# Designing a minibinder for a putative gamma-glutamylcyclotransferase

How does a small helical protein hold on to a surface that mixes aromatic rings, exposed backbone and charges of both signs? Greasy groups favor burial, while polar groups need partners to replace the water they lose. That is the problem posed by this site on a putative gamma-glutamylcyclotransferase from Gammaproteobacteria.

The target: MSAHLFTYGTLEVPEVFAAITGRQITGFAAKLPGYARYYLQGAAYPGIVTMPGASLQGTLYLDLDATTHKKIDHYEDTCYEKRQVTVRLDDGQELTALAYVIPEDKSHLLSSRRWDRQQFIEQHLENFLRYLR

The starting binder, 76 residues in four helices: SNAEKRAELELLRQMLVLRMEDKAREIAAGEGPNAARRRYFRNTDKGSIAAAMGVRSEEEEDRELIRSIEELERQL

Folding the sequences together gives this model.
Amino acid sequence: MSAHLFTYGTLEVPEVFAAITGRQITGFAAKLPGYARYYLQGAAYPGIVTMPGASLQGTLYLDLDATTHKKIDHYEDTCYEKRQVTVRLDDGQELTALAYVIPEDKSHLLSSRRWDRQQFIEQHLENFLRYLR
Amino acid sequence: SNAEKRAELELLRQMLVLRMEDKAREIAAGEGPNAARRRYFRNTDKGSIAAAMGVRSEEEEDRELIRSIEELERQL
Repeated sequence: MSAHLFTYGTLEVPEVFAAITGRQITGFAAKLPGYARYYLQGAAYPGIVTMPGASLQGTLYLDLDATTHKKIDHYEDTCYEKRQVTVRLDDGQELTALAYVIPEDKSHLLSSRRWDRQQFIEQHLENFLRYLR
Repeated sequence: SNAEKRAELELLRQMLVLRMEDKAREIAAGEGPNAARRRYFRNTDKGSIAAAMGVRSEEEEDRELIRSIEELERQL
């Protein structure tokens, strides 16, 4: 079964997405309300947790097939829960997608530092890609 | 907004409680530090990468968490 996937971290980087899935797919800018993004403790990559009033920017991949979802499931840490969420595109359209989130009762796995995409790209991406391969 | 800051303060307080509970369980079980994190990060491509990349210590993370709570308390 195919489903949309909202991403907010390493999978937003085209090189990472291609390395994991074997596919080069263009994503769309999207906003996820009700979640905040923090580093995972001990990692250069993030998790998200519910937070009323918050929102975050990410990338929506449309209609990914079951094989692609299985590859992404294998890539992601087991601390994430794959959850149905509603995202908003730039034109105001709302779509249902899956996202990997940190359950509220495991919020201690997060750092208190908000995750920054630019910092990841500048300081960690090259090493991340090296170890990923 | 103050509502968003209050929501974040509640989240950070919950993080602190859960971290203290995990540390207590680790001590009672005779486990070393970071046992819960190692459990969740094993057996995935991402977890293998995290182990290789080097990270902030648990003590630094706890200190930052407490500082962040105190900062939000001052703002509210």

All structures and outcomes here are computed, and none is measured. Each mutant is built on the best design so far, the template, and compared with it.

## The hydrophobic patches and helix 2

How is predicted binding affected by L11K/I49T? Negatively. The binder's Leu11 lies against the target's Tyr38, Val49 and Met51; lysine gives up Tyr38, though it hydrogen-bonds to the backbone of target Thr50. On helix 3, Ile49 meets the target's Phe128, Tyr131 and Leu132, whereas threonine finds no lasting contact. Both patches probably prefer nonpolar partners, but we cannot divide the loss between them.

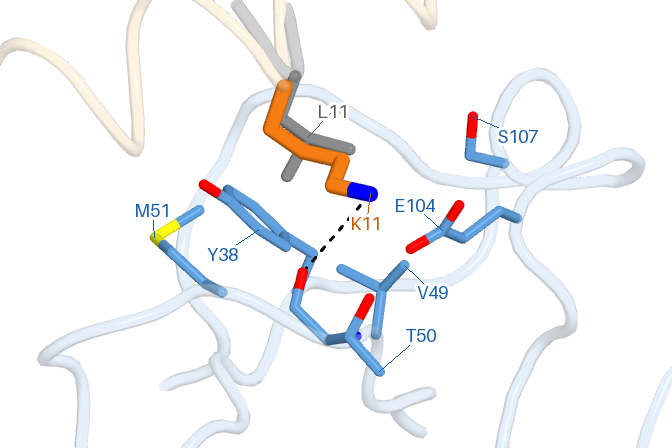
L11K near target Tyr38, Val49, Thr50 and Met51, with the old side chain gray, the new one orange and the target's residues blue. Dashes in these pictures mark polar contacts in a single prediction; some don't hold up in repeat predictions, and the text doesn't count them.

Does Y40M/S68D leave the binder gripping better or worse in the prediction? Neither; it looks about equal, so the template stays. Methionine keeps Tyr40's contacts with the target's Cys79 and Leu109, loses Thr78 and Lys106, and adds Gln41. On helix 4, Asp68 hydrogen-bonds to target Ser112, which serine only grazed. The tyrosine ring seems dispensable, unless the edits offset each other.

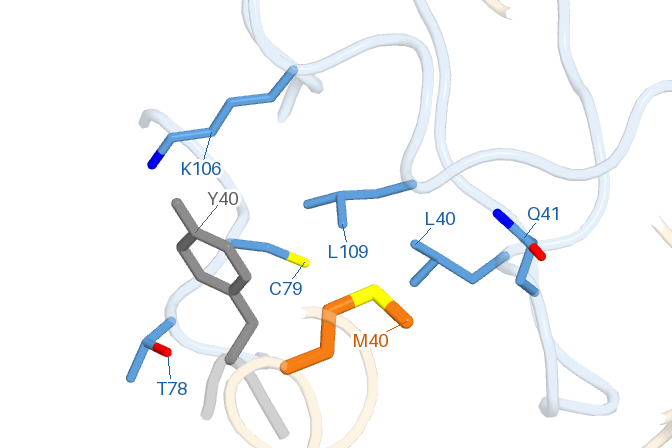
Y40M with target Gln41, Thr78, Cys79, Lys106 and Leu109.

Is R19Y/Y40R/F41Y likely to make the binder stickier? No, predicted binding is essentially unchanged. Tyr19 gives up arginine's hydrogen bond to the backbone of target Leu110 and merely brushes His108. Arg40 stays against target Cys79 and bonds to the Gln41 backbone. The binder's Tyr41 trades phenylalanine's packing on target Leu40, Asp77 and Cys79 for a hydrogen bond to the Gly42 backbone. Gains and losses may balance.

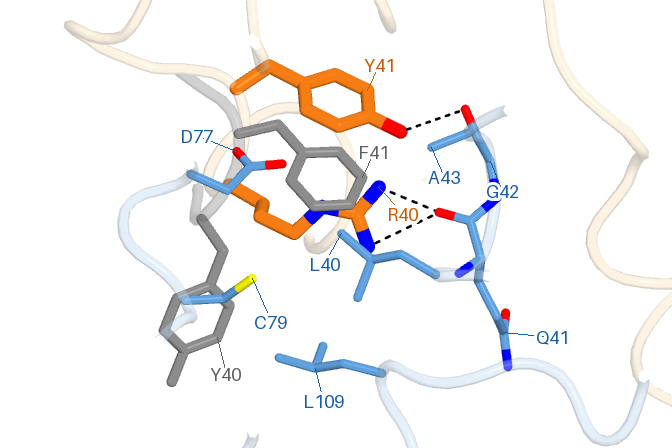
Y40R and F41Y among target Leu40, Gln41, Gly42, Asp77 and Cys79.

## Helix 1 and the charged contacts

Suppose we are deciding whether to order M15Y/R19Y/K46I: is it expected to bind better or worse? Far worse, and the complex cannot be placed with confidence. In the template, Met15 nestles against the target's Ser107, His108 and Leu110. Lys46 lies along target Tyr45 and Tyr75, pairs with Glu76 and hydrogen-bonds to Tyr80, polar bonds that isoleucine cannot make. R19Y was tolerated in the previous mutant, so suspicion falls on the other two edits.

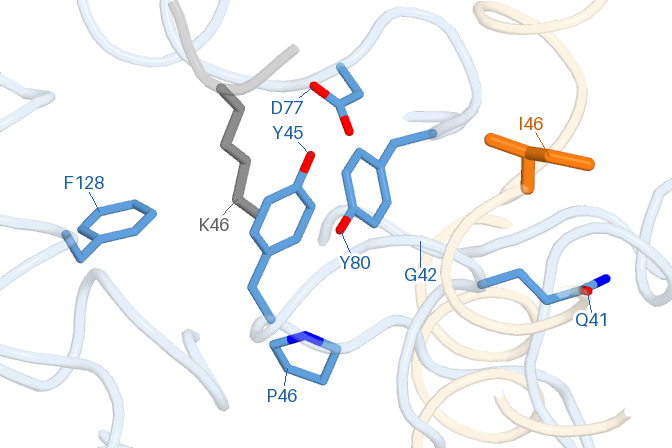
K46I laid onto the template's pose, near target Tyr45, Asp77, Tyr80 and Phe128.

Can E8K/R56K be regarded as beneficial for engaging the target? No, it is predicted to be severely detrimental. The binder's Glu8 hydrogen-bonds to target Tyr38, touches Met51 and forms a salt bridge with Arg114. Lysine keeps only Met51 and puts a positive charge beside Arg114. Lys56 sits by target Arg113 much as arginine did, making the charge reversal the likelier cause.

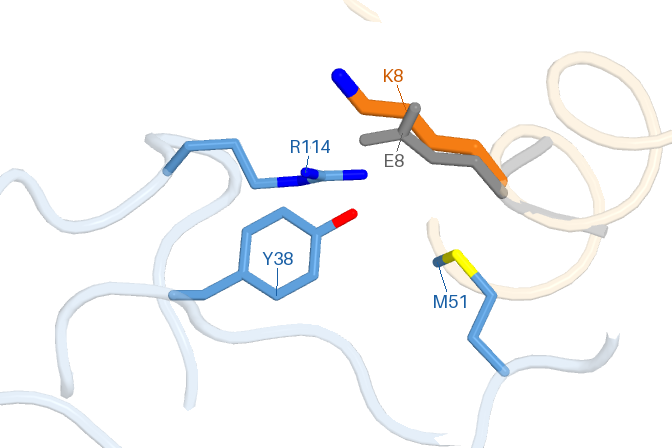
E8K with target Tyr38, Met51 and Arg114.

Should we expect E4R/A50E to leave binding intact, or change it? Change it, for the worse. Arg4 only skims target Gly53, where glutamate rested. The binder's Ala50 fits against target Ala43 and Tyr45; glutamate exchanges Tyr45 for Ala44. Nearby, the binder's Lys46 loses target Glu76 and Tyr80 and pairs with Asp77 instead. A larger, charged residue may unsettle helix 3, though E4R could contribute.

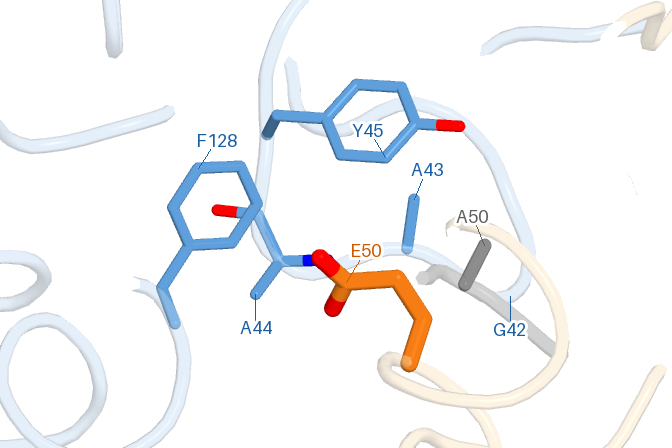
A50E beside target Ala43, Ala44, Tyr45 and Phe128.

What does E8M/D45E do to predicted binding? It weakens it. Met8 retains contact with target Met51 but has no bond to Tyr38 or Arg114. The binder's residue 45 is marginal either way, grazing target Tyr75 as aspartate and Leu132 as glutamate. Position 8 therefore seems to need its polar bonds, beyond simply avoiding repulsion.

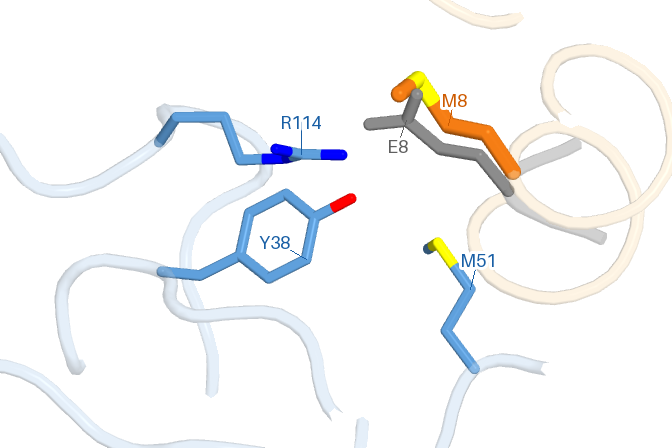
E8M with target Tyr38, Met51 and Arg114.

Is M15H/R42T/T44S modelled to bind better or worse than the template? Much worse. His15 actually adds hydrogen bonds, to target Gln41 and the backbones of His108 and Leu110, but the binder's Gln14 and Leu18 lose target Glu104 and Asp105. The other edits change little: residue 42 still grazes target Thr78, and Ser44 keeps threonine's bond to Asp77. Perhaps the new bonds cannot repay the loss of methionine's flexible, nonpolar fit.

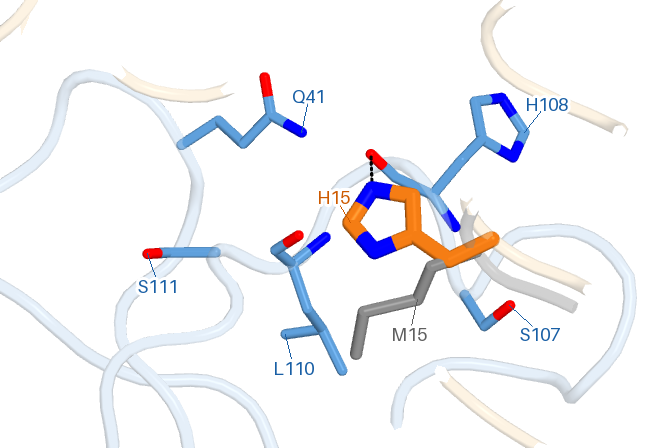
M15H with target Gln41, Ser107, His108 and Leu110.

Might E8K/L11N/T44N make the binder stickier? No, it is predicted to be far less sticky, and no reliable bound arrangement emerges. We can reason only from the template: Glu8's partnership with target Arg114 becomes a like-charge pairing, Leu11's greasy contact turns polar, and Thr44, which bonds to target Asp77, changes shape. The first two echo earlier losses, though no edit is isolated.

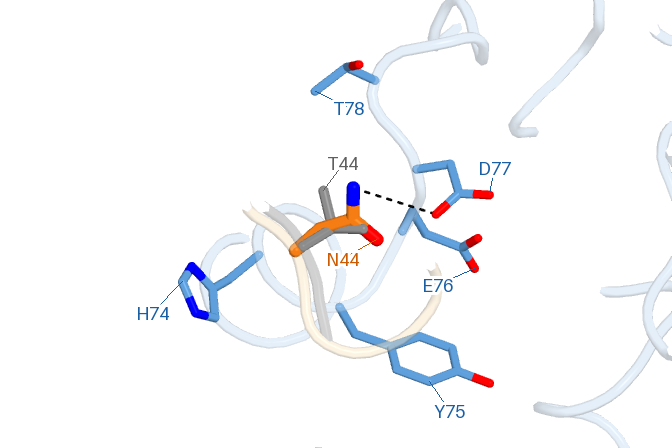
T44N near target Tyr75, Glu76, Asp77 and Thr78.

If we ordered R19Y/R39H/R56Q, should we expect a better or worse binder? A much worse one, again without a trustworthy pose. In the template, Arg19 contacts target His108 and Leu110, Arg39 has no stable partner, and Arg56 lies against target Arg113. Glutamine should relieve that like-charge pairing, so the contacts do not explain this result. Both mutants replacing Arg56 fare badly, but both carry other edits.

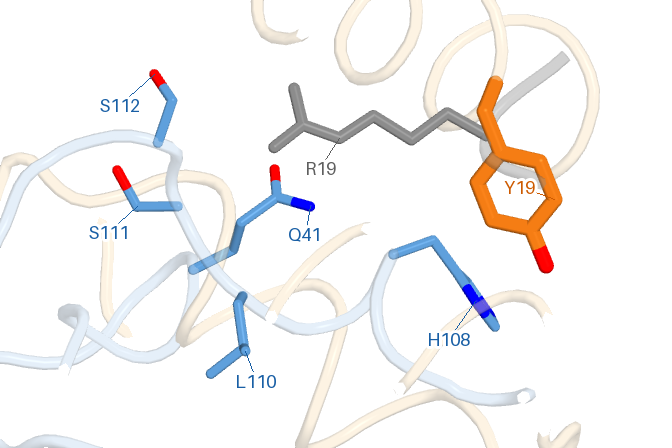
R19Y laid onto the template's pose, near target Gln41, His108 and Leu110.

## The loops and helix 4

Would F41A/T44S count as beneficial? No, it is inconsequential in the prediction. Alanine surrenders the packing of the binder's Phe41 against target Leu40, Asp77 and Cys79, while Ser44 touches Asp77 without threonine's hydrogen bond. Apparently neither the ring nor that bond bears much load.

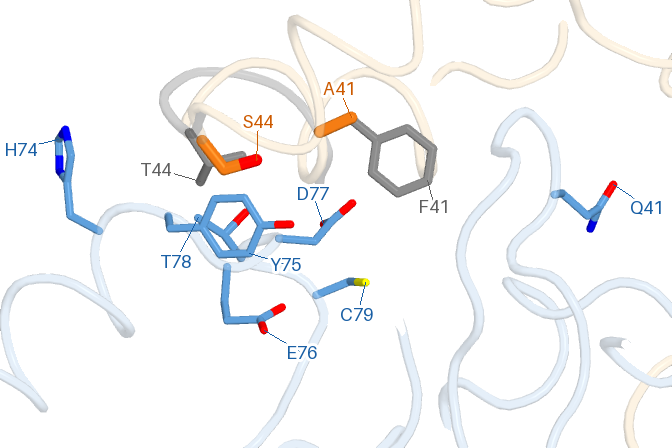
F41A and T44S near target Gln41, Asp77, Thr78 and Cys79.

Do we expect D45E/R67E/S68D to preserve binding, or alter it? To preserve it. Glu45 settles against target Tyr75, and the binder's residue 67 stays out of steady contact. Asp68 again bonds to target Ser112, while the binder's Leu65 loses that residue, possibly an even trade. Since D45E is tolerated here, E8M looks more responsible for the earlier drop.

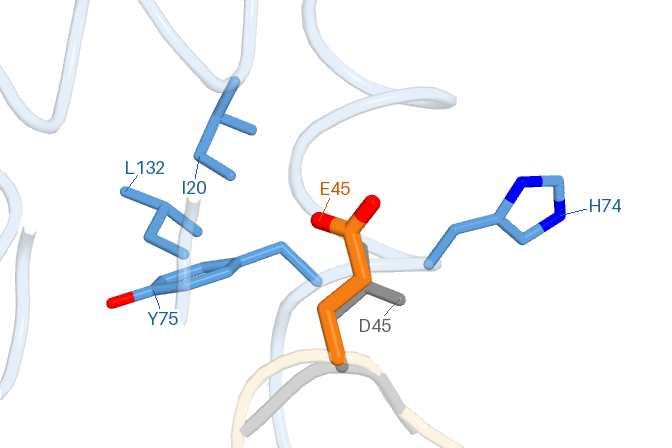
D45E with target His74, Tyr75 and Leu132.

How does predicted binding respond to V55R/E61D? It hardly does. Arg55 touches target Gly42 just as valine did. The shorter Asp61 loses glutamate's hydrogen bond to target Ser111 but makes one to Gln41. This polar edge seems to accept either partner.

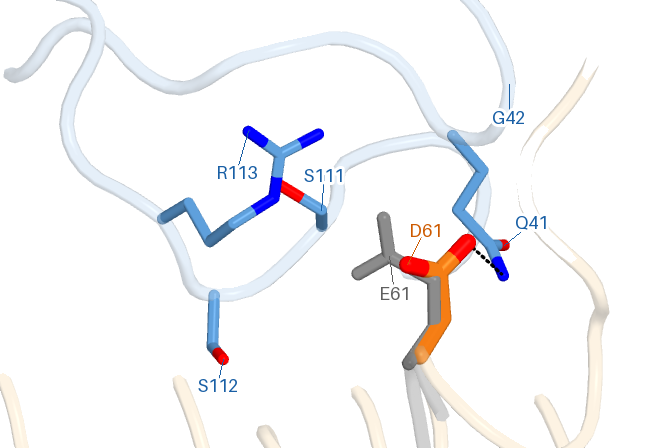
E61D with target Gln41, Ser111 and Arg113.

Does E8T/L65D leave modelled binding better or worse? Far worse. Thr8 scarcely reaches target Tyr38 and Met51, and the salt bridge to Arg114 is gone. Asp65 adds hydrogen bonds to target Ser112, where leucine simply packed, but they bring no rescue. Every mutant lacking Glu8 has lost ground, although putting a charge in place of Leu65 may also cost something.

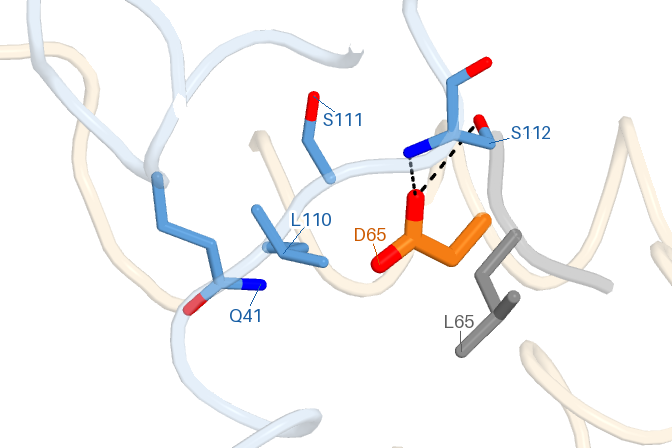
L65D with target Gln41, Ser111 and Ser112.

## The rims at the target's His108, Asp77 and Tyr75

Is D22E/Y40R/T44S likely to be stickier? Yes, it is predicted to be, and it becomes the template. Arg40 drops tyrosine's contacts with target Thr78, Lys106 and Leu109, keeps Cys79 and forms a salt bridge with Asp77. Ser44 touches Asp77 without threonine's hydrogen bond, and Glu22 leans on target His108, to which aspartate hydrogen-bonded. The salt bridge is an appealing explanation, but Y40R and T44S have each appeared in neutral mutants, so D22E or the combination may matter.

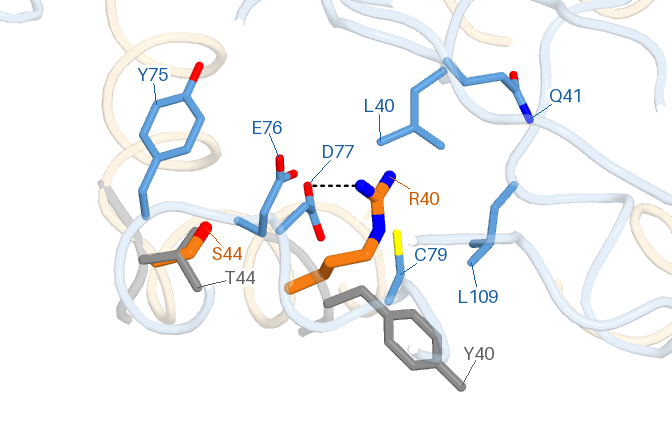
Y40R and T44S near target Glu76, Asp77, Cys79 and Leu109.

Should we order R19Y/D45P: is it expected to bind better or worse than this new template? Better, and these edits are carried forward too. Pro45 rests on target His74 as well as Tyr75, which aspartate already touched. Proline can suit the start of a helix, and here it also removes a negative charge near the target's acidic loop. Tyr19 loses arginine's bond to the target Leu110 backbone and only brushes Gln41 and His108. Helix 4 gains hydrogen bonds to target Ser112. D45P is the more plausible contributor, but it is not tested alone.

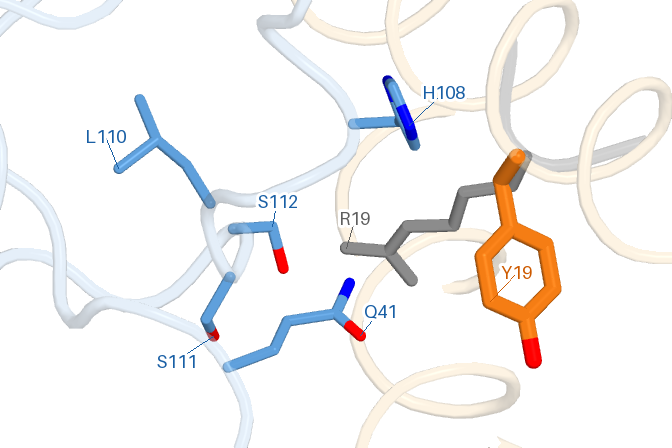
R19Y with target Gln41, His108 and Leu110.

## What this target wants

The best design carries R19Y/D22E/Y40R/T44S/D45P. It has a confidently modelled interface and is predicted to bind far better than the start.

Its sequence: SNAEKRAELELLRQMLVLYMEEKAREIAAGEGPNAARRRRFRNSPKGSIAAAMGVRSEEEEDRELIRSIEELERQL

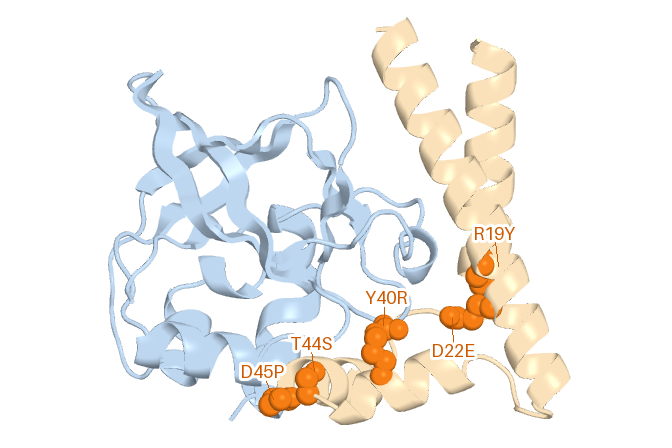
The whole final complex, target pale blue and binder pale orange, with side chains that differ from the start as orange spheres.

Since the edits come in groups, individual preferences are inferences. On helix 1, the predictions favor Glu8 pairing with target Tyr38 and Arg114, nonpolar Leu11 on the strand patch around target Val49, and flexible Met15 beside target His108. On helix 3, they favor nonpolar Ile49, which joins Met53 against target Phe128 and Tyr131, a small residue at 50, and Lys46 to pair with target Glu76.

Around these anchors, the favored combination puts Arg40 at target Asp77, Glu22 at target His108 and Pro45 against target His74 and Tyr75. Binder positions 41, 55, 61, 67 and 68 tolerate the substitutions tried, as does 44 with serine, while Tyr19 depends on its company.

The predictions argue against removing the acid at position 8, making the hydrophobic anchors polar, or crowding positions 15 and 50, and they suggest caution in replacing Arg56. Extra hydrogen bonds do not appear to make up for a lost anchor.